# Fitting a nanobody to a putative oxidoreductase

How do you bind a surface that offers positive and negative charge side by side? That was the chemical problem at this site on a putative oxidoreductase. Arginines and glutamates surrounded a stretch of small residues and exposed backbone, so a charge that suited one neighbor risked repelling another.

Here is the target: MKTSQNTVLITGGSAGIGFEIAKQLSAKNNHVIIIGRNQDRLDKAAAQLQNVTAIKADISNAEDVEALTAKVKKDFPQLNVVINNAGAASINDLLTTPNVFENAQTEMFTNYISVIRLNEKLLPVLQQQSEAAIVNVSSIVAFLPGKQTATYSATKAALHSYTISLRAALEDTKIKVFELMPPLVDTEFSAEIGGHNGIPASQVADEFVAGFETDNFEIRVGGTEPFYRLFLSNPDEALKALHQR

And here is the starting nanobody: QVQLQESGGGLVQAGGSLRLSCAASERTSRFPLMGWFRQGPGKEREFAAAISRSGRSTYYADSVKGRFTISRDNDKNTVYLQMNSLKPDDTAVYYCAAQGVVIIDSYDEEEDYQYWGQGTQVTVSS

In silico complex, binder last:
């Protein structure tokens, strides 16, 4: 996929992985639309970048998605890349934590269902482009689920399965479908689940851009790649190794 | 049913200090994020501070950074807000809040917090 002269929409683009991807792509002569729920954080993020538009929207809110996609169709008809990065997560001890069901509903809706809705709404715009991409940000936990993140891990497994099907469904189109699969990244959430060697979000962005340029449709960042290879050969050992921190 | 109870509010002179406490009816370790919001007279409720379950990550609004310190005591199921160098603009009702589900990279949006206390009044006189 070309890495310049794109118009790119990034959900969860004001911080973390989404911001670092926005930073690198905006520096490569792309127009980047960052989506977030907090206007002040969006404004601060946009002020650090060139060629950036910030739009406040909650992808889990149907009215926000309608307004967002209407604005995109009107103001950015050349949109050709969508990066689904926004997410929700909870920590659950399945034996003792109350409200796991409600946590799971929120996580699944944000991480999986909302992605489908946004892609569906934007697909007509992407189909008009000579070159286009959808990027879904999943995780190592899609195939090696975390003990304390069972419901979050399940959402990433669902997104992984959907992404494989989406890629197959769009193979005869000009729309490329990428999956970005980070390991534990050094963030406040990963620290809560014992991420000992969390990589910086900037490394995730670096490896994303490299894989995007070379049409690597499953971009397994850092430790995700060796764990995936171990998983293919010995899934029980891979899971044990991941749970040893 | 999760119940959050604030305490430690009151009247203090400018330049003074107060420590707010938030006691939870359940283990605080079940909440990936707990925090404090405040609502001043005639103002909208705004984010003040948040702390992760482990205490490893702390977040502050720009208006309180360097003056307020959020902390937690897991043995007491309590989160604290140490407020130093208080100003009249810090006068507000302070609310304790908790997230059961974290929106990743979001810590300061009140709609992301599922559990709320009743609030405690802090008044800073000039």
């Amino acid at each position: 996929m070309k890495t310049s002269q794109n118009t790119v929409l990034i959900t969860g683009g004001s911080a973390g992985i989404g911001f670092e991807i926005a930073k690198q792509l905006s520096a490569k002569n792309n127009h980047v639309i960052i989506i977030g729920r907090n206007q002040d954080r969006l404004d601060k993020a946009a002020a650090q970048l060139q060629n950036v538009t910030a739009i406040k929207a909650d992808i889990s809110n149907a009215e926000d998605v309608e307004a967002l996609t209407a604005k995109v169709k009107k103001d950015f008809p050349q949109l050709n890349v969508v990066i689904n990065n926004a997410g929700a997560a909870s920590i659950n001890d399945l034996l003792t934590t109350p409200n796991v069901f409600e946590n799971a509903q929120t996580e699944m809706f944000t991480n999986y269902i909302s992605v489908i809705r946004l892609n569906e709404k934007l697909l007509p715009v992407l189909q008009q482009q000579s070159e286009a991409a959808i990027v879904n940000v999943s995780s190592i936990v899609a195939f090696l689920p975390g003990k304390q993140t069972a419901t979050y891990s399940a959402t990433k497994a669902a997104l992984h399965s959907y992404t494989i099907s989406l890629r197959a469904a769009l193979e005869d189109t000009k729309i490329k479908v990428f999956e970005l699969m980070p390991p534990l990244v050094d963030t406040e959430f990963s620290a809560e689940i014992g991420g000992h060697n969390g990589i910086p979000a900037s490394q995730v962005a670096d490896e994303f851009v490299a894989g995007f340029e070379t049409d690597n449709f499953e971009i397994r960042v850092g430790g995700t790649e060796p764990f995936y290879r171990l998983f293919l050969s010995n899934p029980d050992e891979a899971l044990k190794a991941l749970h040893q921190r | 049913q999760v119940q959050l109870q604030e305490s430690g509010g009151g009247l203090v002179q400018a330049g003074g200090s107060l420590r707010l406490s938030c006691a939870a009816s359940e283990r605080t370790s079940r909440f990936p994020l707990m925090g404090w919001f405040r609502q001043g007279p005639g103002k909208e409720r705004e984010f003040a501070a948040a702390i992760s379950r482990s205490g490893r990550s702390t977040y502050y609004a720009d208006s309180v950074k360097g003056r307020f310190t959020i902390s937690r005591d897991n043995d007491k199921n309590t989160v604290y807000l140490q407020m130093n160098s208080l100003k009249p603009d810090d006068t507000a009702v302070y609310y304790c809040a908790a997230q059961g589900v974290v929106i990743i990279d979001s810590y300061d949006e009140e709609e992301d917090y599922q559990y709320w206390g009743q609030g405690t009044q802090v008044t800073v006189s000039s």

Every structure and outcome you will meet came from computation, with nothing measured at the bench. Residues are numbered sequentially along each chain, without an antibody numbering scheme.

At the outset, the binder's CDR1 lay against target I91 and P98, CDR2 gathered around target E192, and CDR3 ran along target G87 to A89 and out to R37, N38 and R41. Each round mutated the best design so far, which I'll call the parent sequence.

## Round 1: L33A and S52N

Applied to the parent sequence, L33A with S52N was predicted to disfavor binding. In CDR1, L33 had made no lasting target contact, while S52 in CDR2 had hydrogen-bonded to target E192. The mutant could not be placed reliably on the target, so we cannot say which mutation hurt.

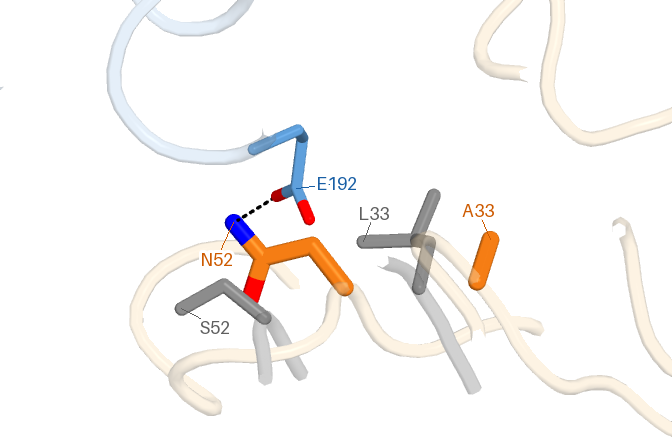
Binder mutations S52N and L33A near target E192, with old side chains gray, new ones orange and target residues blue. Here and below, any dashes link polar atoms that lie close in one sampled model; only those that persist from model to model count as bonds in the text.

## Round 2: G55P, Y107F and E109Q

A note on G55P, Y107F and E109Q: predicted binding went down. G55 in CDR2 had no steady partner, but in CDR3, Y107 had leaned on target R41 and E109 had hydrogen-bonded to target N38. No trustworthy complex emerged. Proline may have strained a turn that needed glycine, though either CDR3 mutation could also have been responsible.

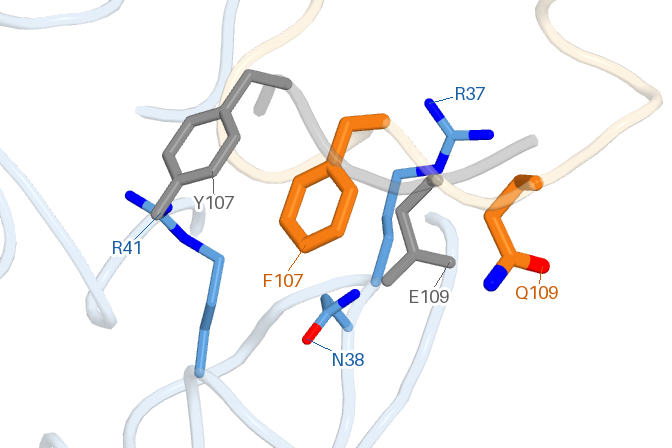
E109Q and Y107F beside target R37, N38 and R41.

## Round 3: S54P and D108S

The thing to know about S54P with D108S is that it weakened the modelled interaction. Binder S54 had hydrogen-bonded to target E192 through both backbone and side chain, and binder D108 had engaged target N38 and R41. Proline has no amide hydrogen and serine no charge for a salt bridge, so either loss was plausible, but the mutant's position was too uncertain to check.

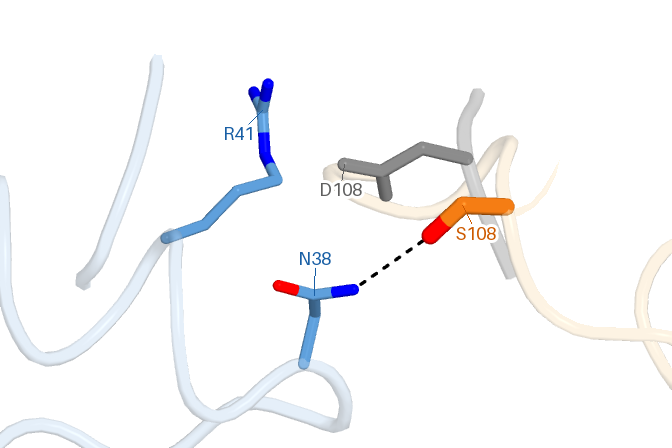
D108S with target N38 and R41.

## Round 4: R53F and S54T

The R53F and S54T variant was expected to bind about as well as the parent sequence, which stayed in place. In CDR2, F53 kept the arginine's contact with target I91 but gave up its salt bridge and hydrogen bonds to E192. T54 only grazed target A191, and binder S52 also let go of E192. Meanwhile, CDR1 shifted to make new contacts with target I91, T96 and P98, which perhaps compensated.

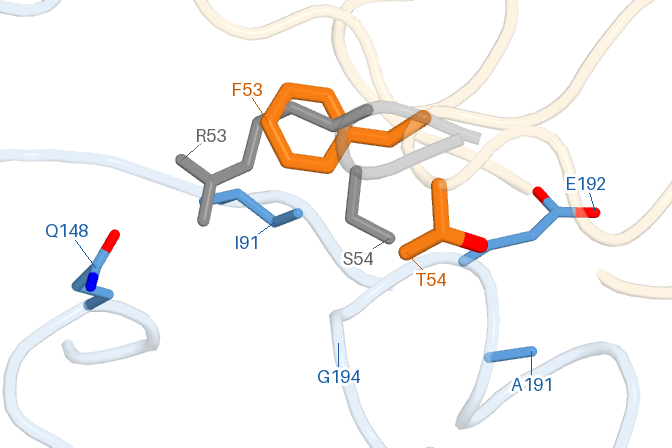
R53F and S54T among target I91, A191 and E192.

## Round 5: R53V and D112Y

R53V with D112Y was likely a setback, going by the prediction. These mutations removed the binder's salt bridges to target E192 and R37, respectively, and left no dependable binding geometry. Since position 53 had just lost its charge without apparent harm, I would suspect D112Y in CDR3, although valine was never tested alone.

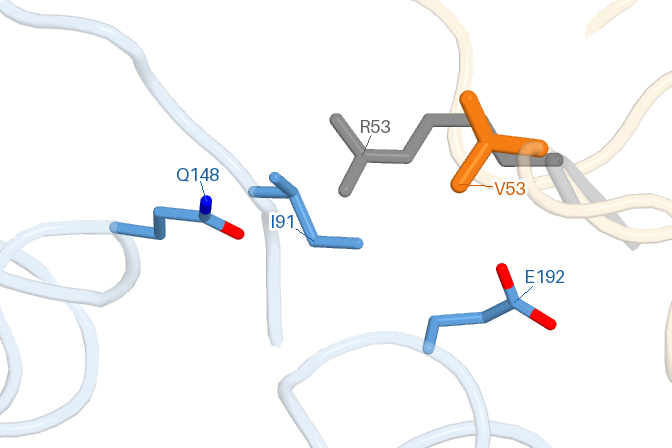
R53V near target I91, Q148 and E192.

## Round 6: D105G

Following D105G, predicted binding was enhanced, and this became the parent sequence. The CDR3 aspartate had touched target A15 but sat close to the like charge of target E188. Glycine kept the backbone hydrogen bond to target R41 and added one to E188, while binder Y59 lost its own bond to that glutamate. Easing the repulsion may have helped in this setting.

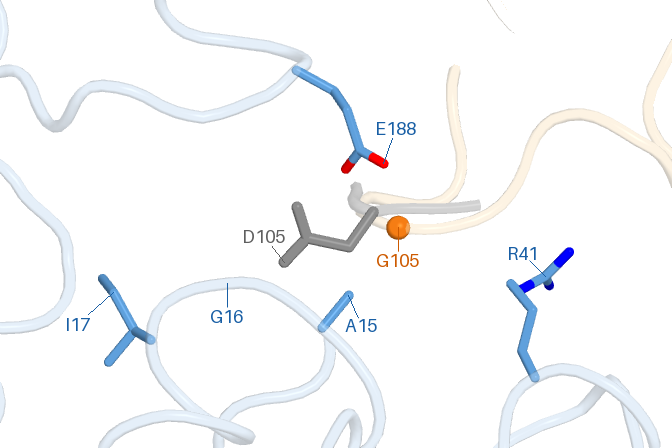
D105G with target A15, R41 and E188.

## Round 7: Y107N

Applied to the parent sequence, Y107N disfavored binding in the model. The CDR3 ring had rested against target R41, whereas asparagine hydrogen-bonded to target E188. Binder S52 and R53 lost hydrogen bonds to target E192 as P32, L33 and V102 settled against it. Aromatic rings pair well with arginine, and the new contacts apparently did not repay the losses.

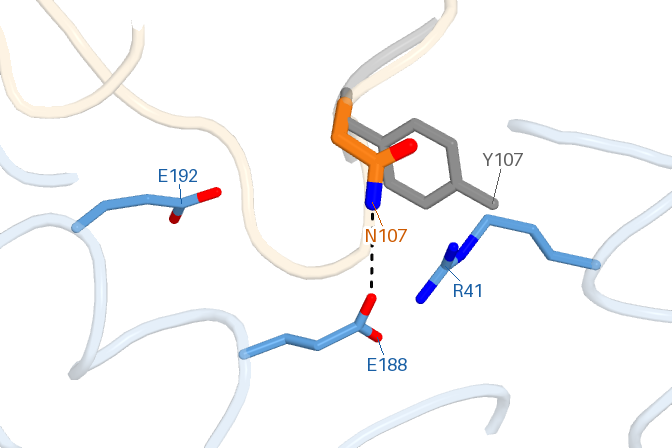
Y107N amid target R41, E188 and E192.

## Round 8: R30S, R53S and I103Q

Now for R30S, R53S and I103Q: computed binding went up, and all three were carried forward. In CDR1, position 30 only brushed the target before and after. S53 kept a hydrogen bond to the backbone of target E192 but shed the arginine's contacts with I91 and Q148. In CDR3, Q103 lay against target R37 and A88, just as isoleucine had.

Elsewhere, binder V2 reached target P98, and P32 and L33 closed on E192, while S52 and S54 lost hydrogen bonds to it. Smaller side chains may have let the loops reseat, but no single mutation can take the credit.

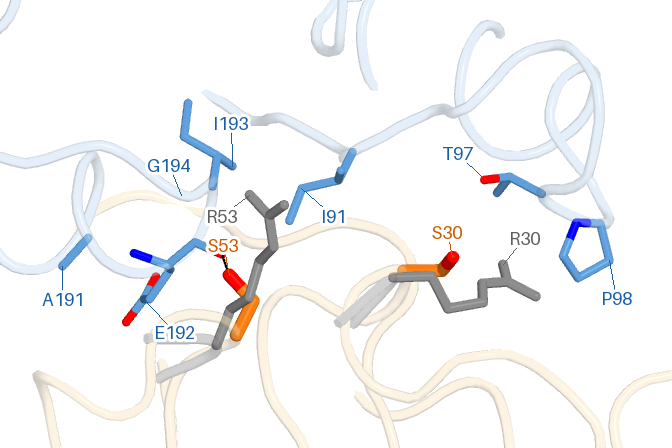
R53S and R30S with target I91, T97, P98 and E192.

## Round 9: G105D

What matters about G105D is that it left the predicted interaction essentially alone, so glycine stayed. The restored aspartate again sat near target E188, but now it also hydrogen-bonded to target S14 and formed a salt bridge with R41. Those gains may have balanced the repulsion. Set this beside round 6 and you see that a residue's value depended on the surrounding sequence.

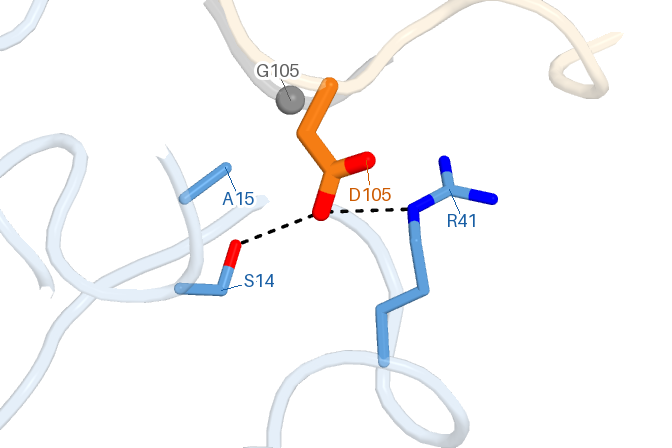
G105D beside target S14, A15 and R41.

## Round 10: Y107F and D112A

The Y107F and D112A variant was expected to bind less tightly than the parent sequence. F107 scarcely reached target R41, where tyrosine had rested, and A112 could not keep the salt bridge to target R37. Binder E109 took over that bridge but abandoned target N38. Either the missing hydroxyl or the missing carboxylate could explain the drop.

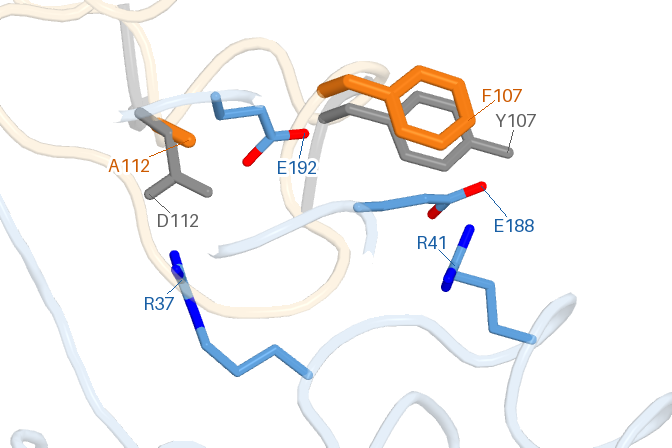
Y107F and D112A with target R37, R41, E188 and E192.

## Round 11: S30R and I104L

S30R with I104L was likely a major setback, according to the model. Binder R30 gained contact with target P98. In CDR3, L104 kept the isoleucine's contacts with target G87 and F189 but lost A86, and binder V101 slipped off target A88 and A89. Leucine's different branching may have disturbed a close fit, but the returning arginine could share the blame.

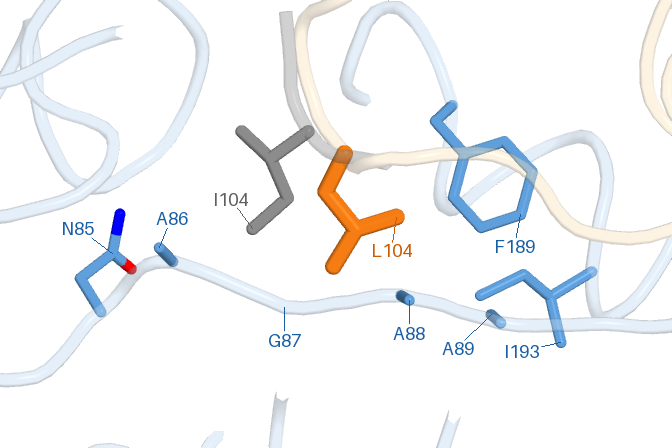
I104L among target A86, G87, A88, A89 and F189.

## Round 12: P32A

Following P32A, predicted binding was sharply reduced. This CDR1 proline had nestled against target I91, E192 and I193, and with alanine the complex could no longer be modelled with confidence. Here one mutation was responsible. The ring probably supplied both nonpolar surface and a constraint on the loop's shape.

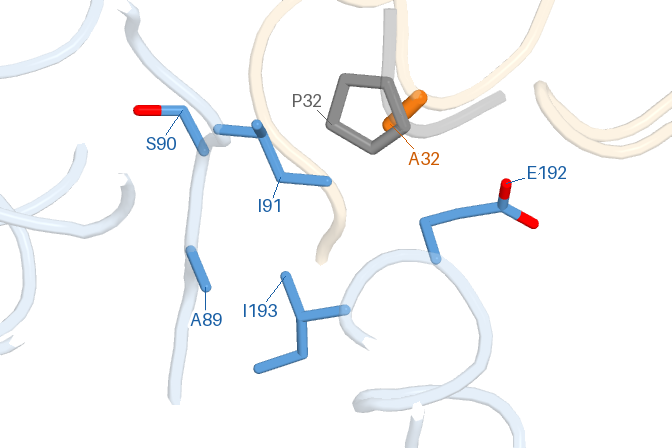
P32A with target I91, E192 and I193.

## Round 13: G105D and E109L

Applied to the parent sequence, G105D with E109L was predicted to favor binding, and both were kept. Binder D105 hydrogen-bonded to target S14 and, through its backbone, to N38; it also lay against R41, still near E188. L109 traded the glutamate's hydrogen bond to N38 for contact with target R37, whose long side chain offers nonpolar surface. Binder I104 lost its hold on target A86 and G87.

Remember that G105D alone had been neutral on this same parent. That points to the leucine, by itself or together with the aspartate.

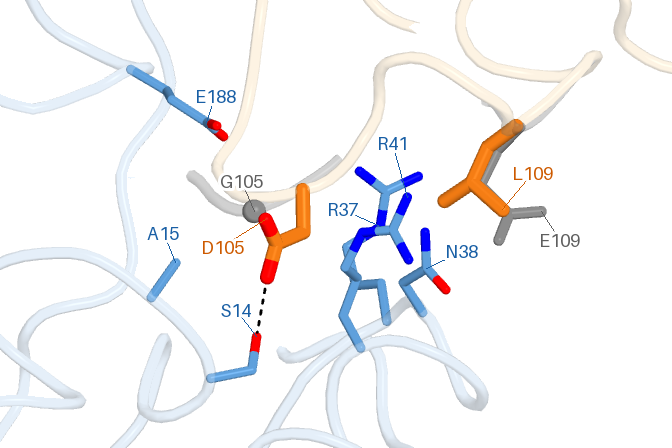
G105D and E109L with target S14, R37, N38, R41 and E188.

## Round 14: G100S, I104Q and D112N

A note on G100S, I104Q and D112N, all in CDR3: modelled binding went down. S100 gained a hydrogen bond to target N103, which glycine had only skimmed. Q104 left target F189 to bond with the backbone of G12 and A15, and N112 reduced the R37 salt bridge to a hydrogen bond. CDR1 contacts with target T97 and I193 also vanished. The new polar bonds evidently fell short, though the mutations cannot be judged separately.

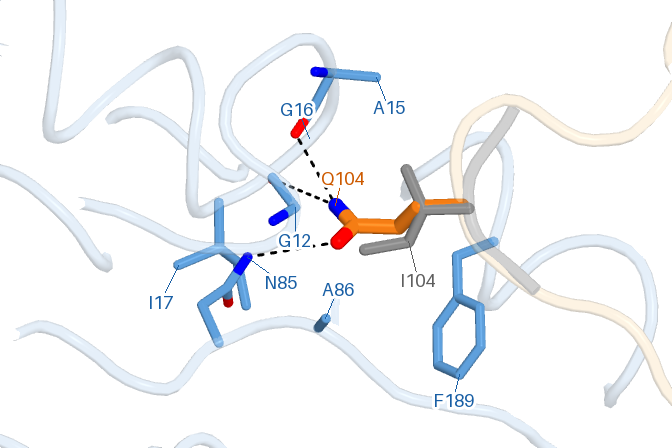
I104Q near target G12, A15 and F189.

## Where we ended up

The best design came from round 13 and carried R30S, R53S, I103Q and E109L, with position 105 back at aspartate. It was predicted to bind far better than the starting nanobody, with moderate confidence in the interface.

Here is its sequence: QVQLQESGGGLVQAGGSLRLSCAASERTSSFPLMGWFRQGPGKEREFAAAISSSGRSTYYADSVKGRFTISRDNDKNTVYLQMNSLKPDDTAVYYCAAQGVVQIDSYDLEEDYQYWGQGTQVTVSS

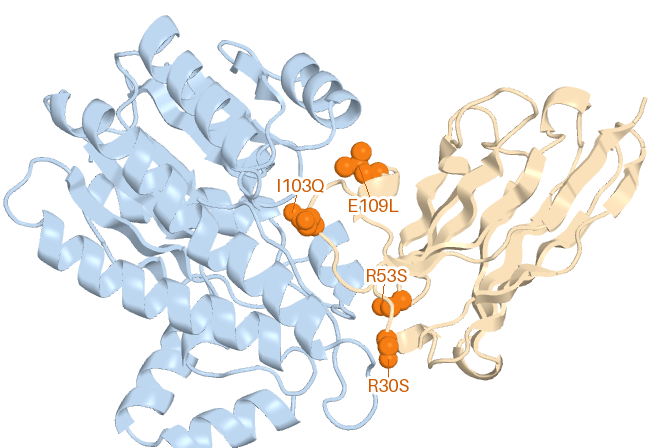
The final complex, with the target pale blue, the binder pale orange and side chains that differ from the start as orange spheres.

## What this target wants

The predictions favored a snug, nonpolar center: binder P32 against target I91, E192 and I193, V101 and V102 along the target's A88 and A89, and I104 against target F189. Around target E192, serine served at binder position 53, and a salt bridge there appeared dispensable.

On the target's basic side, they favored tyrosine at binder position 107 against R41, and leucine at 109 and aspartate at 112 against R37. Binder D108 hydrogen-bonded to target N38. Position 105 accepted glycine or aspartate, with the acid seemingly needing polar partners to offset target E188.

The clearest things to avoid were shrinking binder P32 to alanine and swapping Y107 for asparagine. Every variant that replaced I104 or D112, or put proline into CDR2, was also predicted to bind worse, though always with other mutations alongside.